A nanobody against the Acidithiobacillus UPF0235 protein GL267_00605

An exposed tyrosine lies on the strands of the UPF0235 protein GL267_00605 from Acidithiobacillus, sharing a patch with a valine, a tryptophan and several polar residues. That patch was the site for a nanobody (VHH), varied by a script in successive rounds. Every verdict on binding here rests on scoring the interface of a predicted structure, so structures and outcomes alike were computed, not measured.

Target sequence: MLPPYLRLQGDGLYLRVHVQPGAKADEITGCHGDALKIRLRARAMEGAANTALSAFLCATLHLRNSQITLVQGESARTKVLWIRAASTRTRSQLAEYATPSYPNPVHRKIR

Starting nanobody: EVQLVESGGGVVQPGGSLRLSCVASRIIISINVMAWYRQTPGNQRDWLATIAPGGITDYADSVKGRFTVSRDNAKNTVYLQMNSLRPEDTALYYCRDKTNDYWGQGTLVTVSS

Structure prediction before any mutation:
Amino acid sequence: MLPPYLRLQGDGLYLRVHVQPGAKADEITGCHGDALKIRLRARAMEGAANTALSAFLCATLHLRNSQITLVQGESARTKVLWIRAASTRTRSQLAEYATPSYPNPVHRKIR
Amino acid sequence: EVQLVESGGGVVQPGGSLRLSCVASRIIISINVMAWYRQTPGNQRDWLATIAPGGITDYADSVKGRFTVSRDNAKNTVYLQMNSLRPEDTALYYCRDKTNDYWGQGTLVTVSS
Repeated sequence: MLPPYLRLQGDGLYLRVHVQPGAKADEITGCHGDALKIRLRARAMEGAANTALSAFLCATLHLRNSQITLVQGESARTKVLWIRAASTRTRSQLAEYATPSYPNPVHRKIR
Repeated sequence: EVQLVESGGGVVQPGGSLRLSCVASRIIISINVMAWYRQTPGNQRDWLATIAPGGITDYADSVKGRFTVSRDNAKNTVYLQMNSLRPEDTALYYCRDKTNDYWGQGTLVTVSS
């Protein structure tokens, strides 16, 4: 039912991501195992990738900074984020990245 | 106003154990990401452990296997069980609500022979 990178918890959800820093663009590129693969322009410097990840997800999913918190993978590529008060639209948007027909992620999509 | 009050610090011999508590008021910890940090004089606060709603946890490598974070939602309290303590664990220990960025005032742990 839900993609493996999403787990509902209360009024929010956990999002498992795999972060690839040093990319040409910020983008969601589909699945990487049980994680959502996210490429970021930010380099693999301590803290820079985590800051860029949060900013990218807030912009892409229309979240406020206080809605998203890193909970696992502080210094690892595979990370888990807690998204508090995730709307139905946010859940649906995240689930759509698992579909094979998802449009080109190089163009940042604002839904 | 929001308060996080740490307790349970003290003096312990190497190899010993302590359990720290963090009692929260004016916030509900069951819906927030809570964490433990420690600080030695002249240094930045070091992240140690995180606990999130639904029980997901993470640990810094330096404490993994020795420290366990837990929470009791009915008591609005977060715990840090510290086992196999070493002199380098001597520090002021802080509880943090990562979701809302509130900090406690700290509880001192001294590990010395």

Numbering runs sequentially along each chain and follows no antibody scheme. At the start, the nanobody's CDR2 lay across the target's Tyr14, Val71, Gln72 and Trp82. CDR1 reached the target's Thr69, Val71, Trp82 and Arg84, and CDR3 met its Thr69 and Leu70.

Round 1 tried V33F in CDR1, where the valine rested against the target's Thr69, Val71 and Trp82. The variant scored far below the starting design. It had no reliable pose, so the cause was uncertain, but a phenyl ring was probably too bulky for the space.

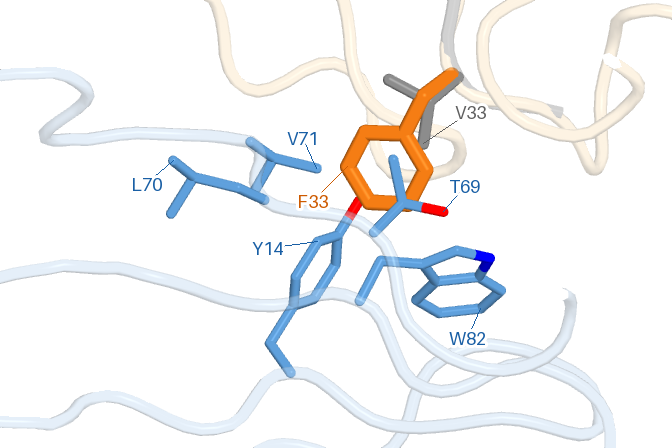
V33F laid onto the earlier pose, with the old side chain gray, the new one orange and target residues, including Thr69, Val71 and Trp82, blue. The close-ups each come from a single predicted structure, whose polar contacts are dashed; the discussion ignores those that don't recur across predictions.

Round 2 made the swap I56A in CDR2, shortening a side chain that touched the target's Tyr14 and Gln72. Predicted binding was weaker. The variant could not be placed with confidence, and alanine presumably covered too little of the tyrosine ring.

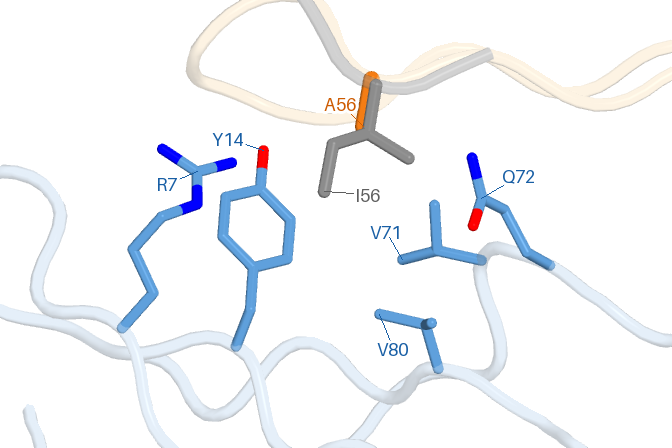
I56A beside the target's Tyr14, Val71 and Gln72.

Round 3 combined V33I, P53H and I56Y. Val33 had touched the target's Thr69, Val71 and Trp82, and Ile56 its Tyr14 and Gln72, while Pro53 lay on Trp82 and hydrogen-bonded through its backbone to Tyr14. The combination scored above the start and became the best design so far. Ile33 kept the valine's partners. His53 kept the proline's and added packing and a side-chain hydrogen bond with Tyr14, while Tyr56 extended to the target's Val71 and Val80. Nearby, the binder's Gly54 gained backbone hydrogen bonds to the target's Arg7 and Tyr14, and Asp58 bonded to the backbone of its Glu74, although the binder's Ala52 left Tyr14. Fuller coverage around that tyrosine probably helped, but no single swap could be credited.

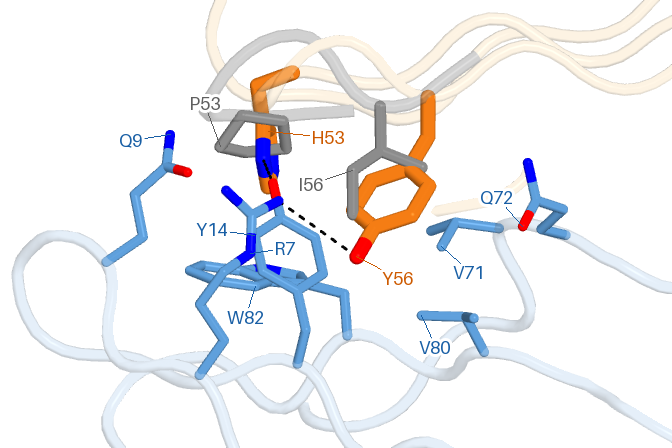
I56Y and P53H with the target's Tyr14, Val71, Val80 and Trp82.

Round 4 introduced T99E in CDR3, where the threonine only grazed the target's Thr69. Predicted binding was stronger, and the swap was carried forward. Glu99 formed a hydrogen bond to the target's Trp82, probably because the longer side chain could bring an acceptor to the indole NH.

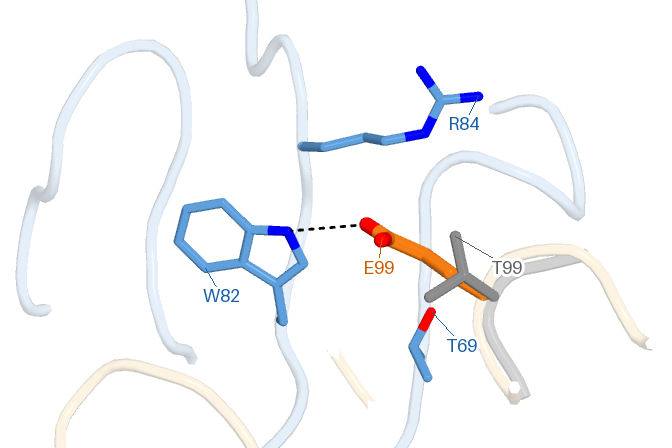
T99E near the target's Thr69, Trp82 and Arg84.

Round 5 tested H53P, replacing a histidine that hydrogen-bonded to the target's Tyr14 and lay against both Tyr14 and Trp82. This scored far below the best design so far. Proline retained only the backbone bond to Tyr14, and neighboring Gly54 lost its own bond to that residue. The histidine ring thus appeared to supply useful contacts and also to help position the loop.

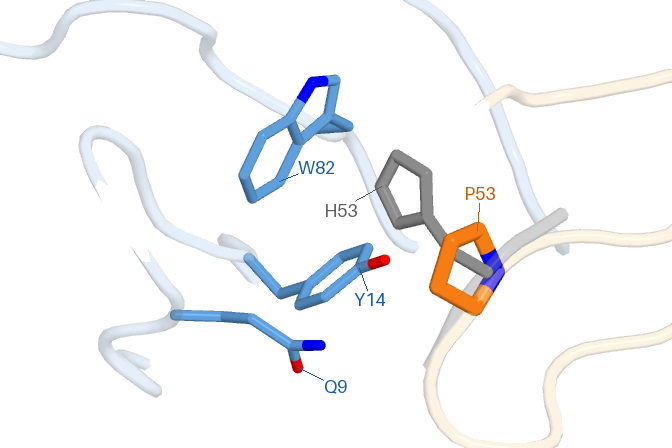
H53P with the target's Gln9, Tyr14 and Trp82.

In round 6, D58Y replaced the CDR2 aspartate that touched the target's Gln72 and hydrogen-bonded to the backbone of Gly73 and Glu74. Predicted binding was much weaker. The tyrosine settled against the target's Val71, Gln72 and Val80 in a shifted pose. The binder's Ala52 came off Val71, and the His53 side chain and Gly54 backbone lost their bonds to Tyr14. A small carboxylate suits the backbone NH groups of a loop, and new packing apparently could not replace that anchor.

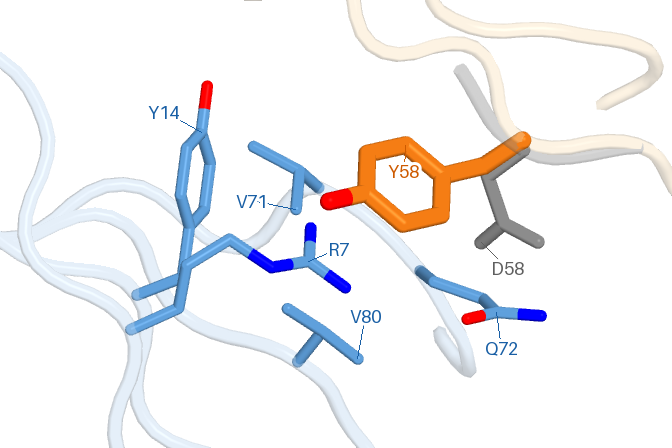
D58Y near the target's Val71, Gln72 and Val80, with the old binder laid onto the new pose.

Round 7 brought together G54Y, Y56L and T57H. The Gly54 backbone had bonded to the target's Arg7 and Tyr14, Tyr56 had covered its Tyr14, Val71, Gln72 and Val80, and the Thr57 backbone had bonded to Gln72. The result scored far below the best design so far. Tyr54 traded the glycine's bonds for packing and a hydrogen bond with the target's Gln9, Leu56 fell short of Val80, and His57 preserved the backbone bond. Positions 54 and 56 seemed the likelier causes, though neither was isolated.

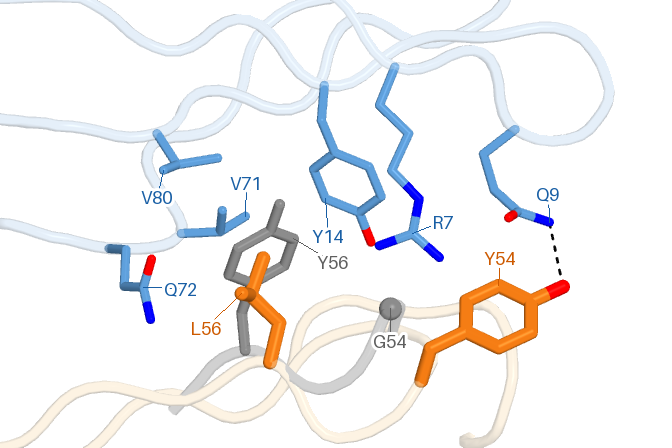
Y56L and G54Y among the target's Arg7, Gln9, Tyr14 and Val80.

Round 8 used Y56N to put a small amide in place of the ring lying on the target's Tyr14, Val71, Gln72 and Val80. Predicted binding weakened sharply, and no dependable pose emerged. Asparagine was probably too short and too polar for this largely nonpolar surface.

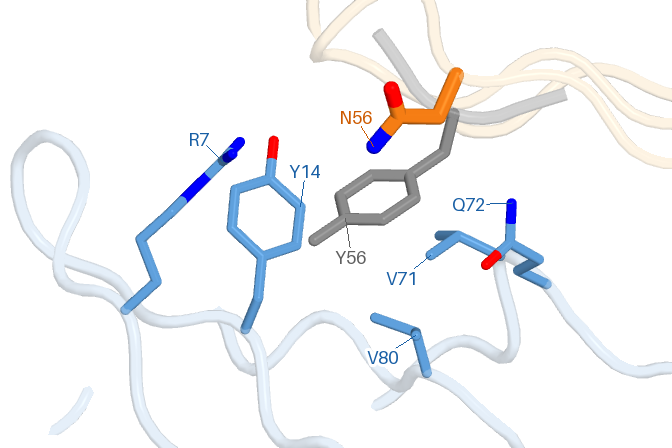
Y56N laid onto the earlier pose beside the target's Tyr14, Val71 and Val80.

Round 9 joined I33H, Y56N and D58E. Ile33 had sat against the target's Thr69, Val71 and Trp82, Tyr56 on the patch around its Tyr14, and Asp58 along its Gln72 to Glu74. The variant scored far below the best design so far and gave no trustworthy pose. Since Y56N alone had already caused a large drop, little could be inferred about the other swaps.

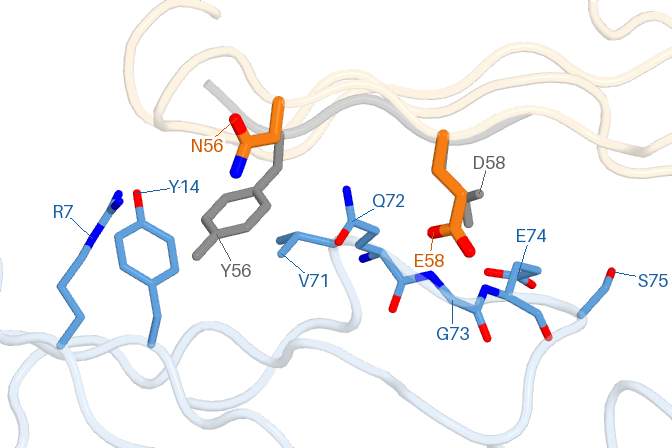
Y56N and D58E laid onto the earlier pose near the target's Tyr14, Gln72, Gly73 and Glu74.

Round 10 turned to CDR3 with K98M. In the best design so far, the lysine touched the target's Thr69, hydrogen-bonded to the Leu70 backbone and formed a salt bridge with Glu74. With methionine, predicted binding was far weaker. Only the Thr69 contact survived. Methionine has a similar shape but no charged amino group, which suggested that the lysine's value lay mostly in its tip.

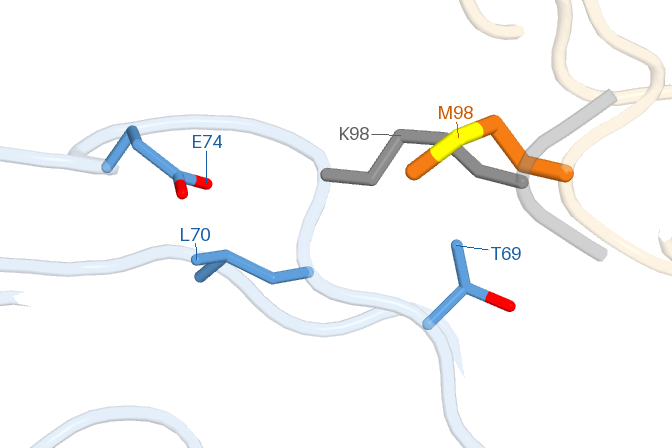
K98M with the target's Thr69, Leu70 and Glu74.

Round 11 applied H53P, Y56I and E99T, restoring the starting residues where His53 and Tyr56 flanked the target's Tyr14 and Glu99 bonded to its Trp82. It scored far below the best design so far, and its placement was uncertain. V33I was the only remaining change from the start, and it evidently could not sustain the earlier gains alone.

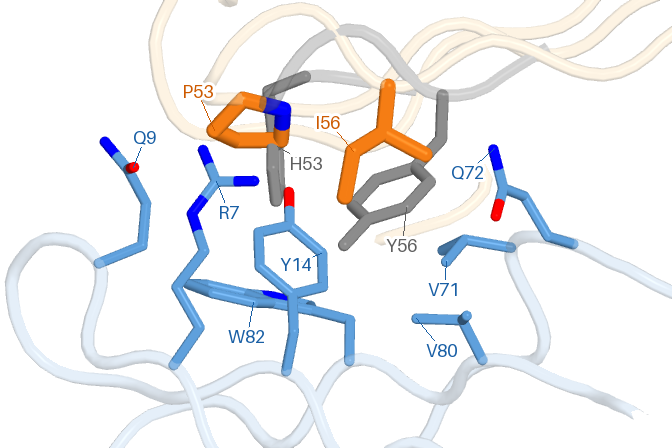
Y56I and H53P with the target's Tyr14, Val71, Val80 and Trp82.

In round 12, Y56W enlarged the ring that covered the target's Tyr14, Val71, Gln72 and Val80. Predicted binding came out weaker. Tryptophan kept the other partners but missed Val71, and the binder's Gly54 lost its bond to Tyr14. The broader indole may have been unable to settle without nudging the loop.

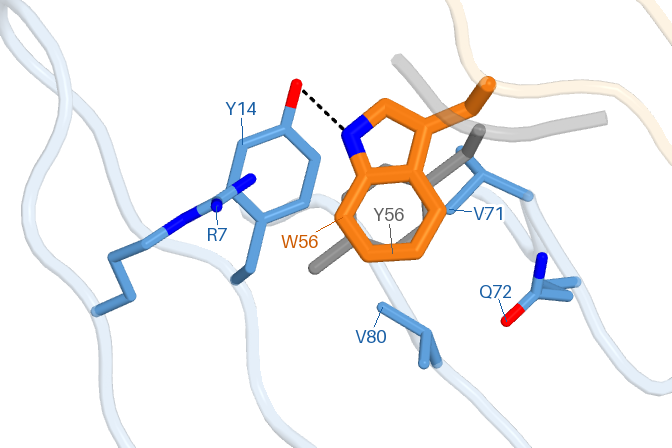
Y56W beside the target's Tyr14, Val71, Gln72 and Val80.

Round 13 tried H53I at the histidine that bonded to the target's Tyr14 and leaned on its Trp82. The swap scored far below the best design so far. There was no convincing pose to inspect, but a branched aliphatic side chain offers neither a flat ring nor a hydrogen bond, and either lack could have mattered.

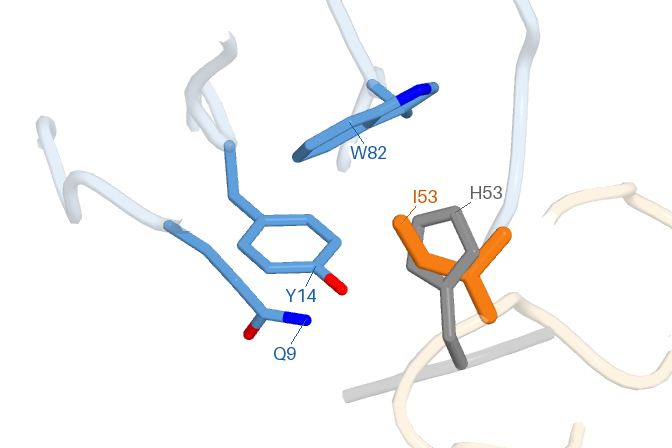
H53I laid onto the earlier pose near the target's Gln9, Tyr14 and Trp82.

Round 14 combined H53D, Y56F and E99T. His53 had engaged the target's Tyr14 and Trp82, Tyr56 the patch spanning Tyr14 and Val80, and Glu99 the Trp82 side chain. Predicted binding was weaker. Asp53 kept the backbone bond to Tyr14 and found the target's Gln9, but the aromatic packing was gone, as was the bond from the binder's Gly54 to Tyr14. Phe56 held the tyrosine's contacts and added the target's Arg7, while Thr99 merely brushed its Ser66 and Thr69. The losses pointed toward positions 53 and 99 without separating them.

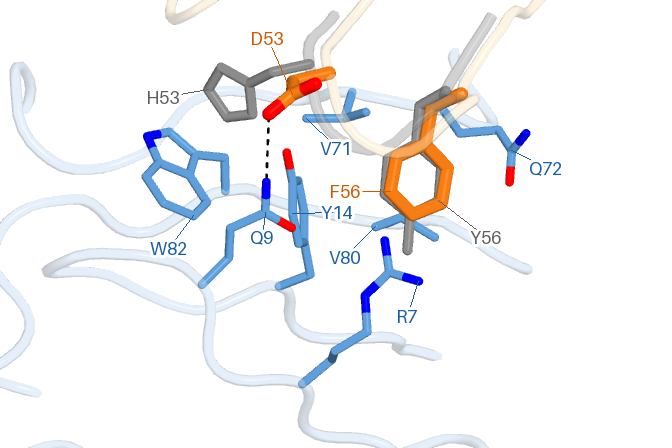
Y56F and H53D among the target's Arg7, Gln9, Tyr14 and Trp82.

Round 15 made the swap Y56E, placing a carboxylate where the ring met the target's Tyr14, Val71, Gln72 and Val80. The design scored far below the best design so far and could not be positioned reliably. Burying a charge against valines, while giving up aromatic packing, was the likely cost.

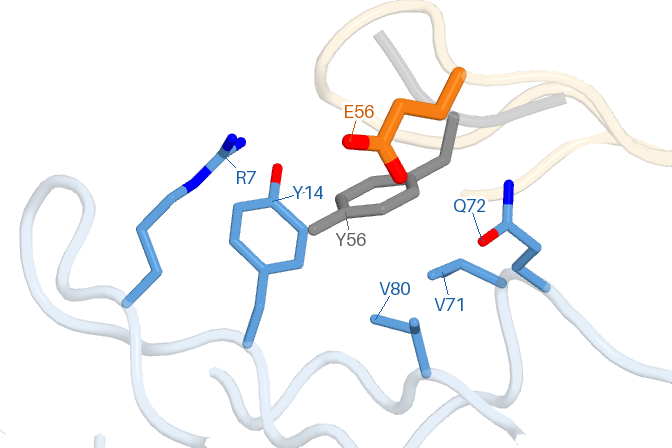
Y56E laid onto the earlier pose beside the target's Tyr14, Val71 and Val80.

Round 16 grouped G54H, T57N and D58Y. Gly54 had hydrogen-bonded to the target's Arg7 and Tyr14, Thr57 to its Gln72, and Asp58 to the backbone of its Gly73 and Glu74. Predicted binding was far weaker. In a shifted pose, His54 met the target's Gln9, Asn57 had no stable partner, and Tyr58 lay on Val71, Gln72 and Val80. The binder's Tyr56 lost Val71 and Gln72, and Ala52 lost Val71, while framework residues Tyr37 and Trp47 picked up the target's Glu74 and Gln72, respectively. Tyr58 may have competed with Tyr56 for the same surface.

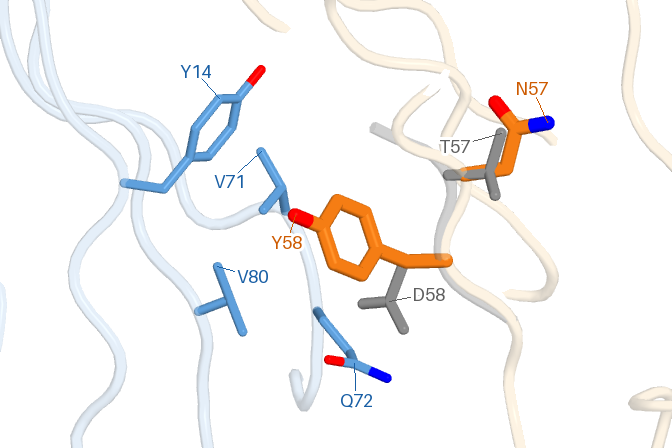
D58Y and T57N near the target's Val71, Gln72 and Val80, with the old binder laid onto the new pose.

Round 17 tested I31D in CDR1, where the isoleucine made no consistent contact with the target. The variant scored above the best design so far and took its place. Asp31 had no regular partner either, but the binder's Glu99 gained a salt bridge to the target's Arg84. Direct contacts at position 31 did not explain the gain, which may have come from longer-range electrostatics or a small adjustment of the loops.

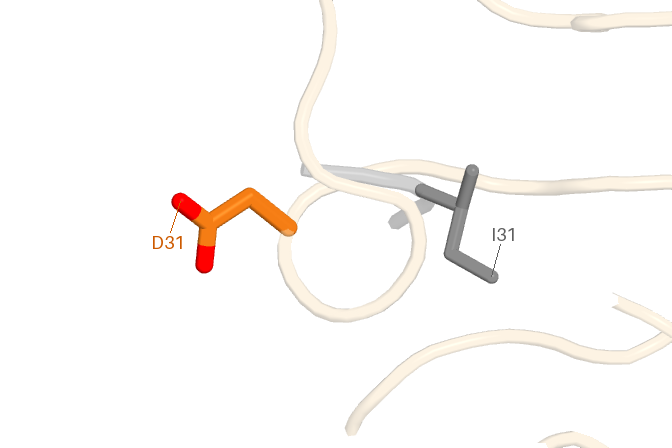
I31D with the old binder laid onto the new pose and no target residue close enough to be drawn.

In round 18, Y56F removed the hydroxyl from the ring resting on the target's Tyr14, Val71, Gln72 and Val80. Predicted binding was essentially unchanged, and tyrosine was retained. Phenylalanine touched the same residues, which implied that the ring did the work and the hydroxyl added little.

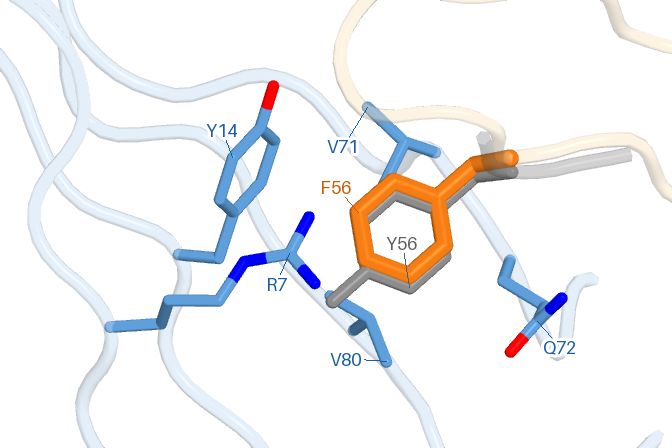
Y56F beside the target's Tyr14, Val71, Gln72 and Val80.

Round 19 combined H53G, E99D and N100D. His53 had contacted the target's Tyr14 and Trp82, Glu99 had bonded to its Trp82 and Arg84, and Asn100 had only skimmed Arg84. This scored far below the best design so far, with no credible pose. Losing the histidine was a plausible cause, given the single swaps there, though the shorter Asp99 might also have failed to reach its partners.

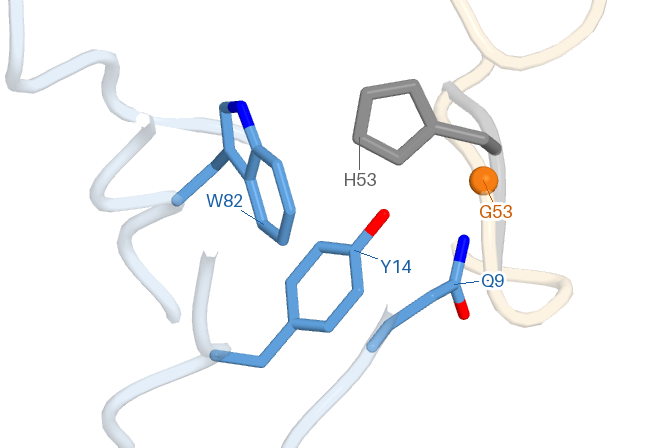
H53G with the target's Gln9, Tyr14 and Trp82.

The best design overall came from round 17 and carried I31D, V33I, P53H, I56Y and T99E. It scored far above the starting nanobody, and its interface was predicted with confidence.

Final nanobody: EVQLVESGGGVVQPGGSLRLSCVASRIIISDNIMAWYRQTPGNQRDWLATIAHGGYTDYADSVKGRFTVSRDNAKNTVYLQMNSLRPEDTALYYCRDKENDYWGQGTLVTVSS

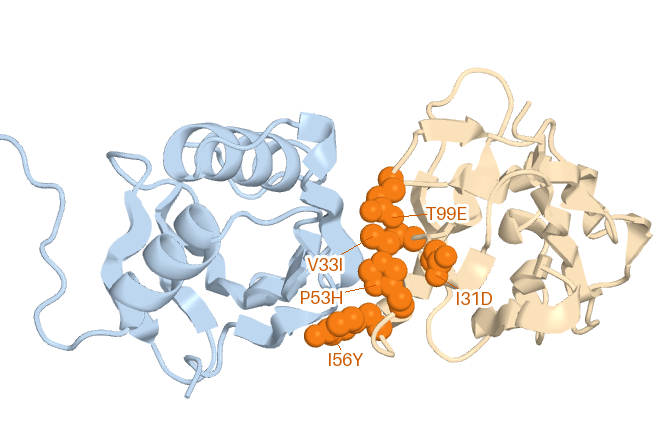
The whole final complex, with the target pale blue, the binder pale orange and the side chains that differ from the start as orange spheres.

The predictions favored a binder whose CDR2 set two rings against the target's Tyr14. At position 53 they preferred histidine, which both packed and hydrogen-bonded there and also reached Trp82. At position 56 they preferred tyrosine or phenylalanine, spanning the target's Tyr14, Val71, Gln72 and Val80. A branched aliphatic residue at binder position 33 covered the target's Thr69, Val71 and Trp82, with the binder's Thr50 and Ala52 also resting on Val71. Glycine at 54 appeared worth keeping for its backbone bonds, although it was only replaced alongside other swaps.

Around that core, the predictions favored charged anchors: Asp58 for the backbone of the target's Gly73 and Glu74, Lys98 for its Leu70 backbone and Glu74 side chain, and Glu99 for its Trp82 and Arg84. Aspartate at binder position 31 helped, apparently indirectly. Predicted binding suffered with phenylalanine at 33, proline or isoleucine at 53, a small, charged or oversized side chain at 56, tyrosine at 58 and methionine at 98. Variants that gained contacts with the target's Gln9, or shifted the pose, while giving up hydrogen bonds to Tyr14 consistently scored below the designs they came from.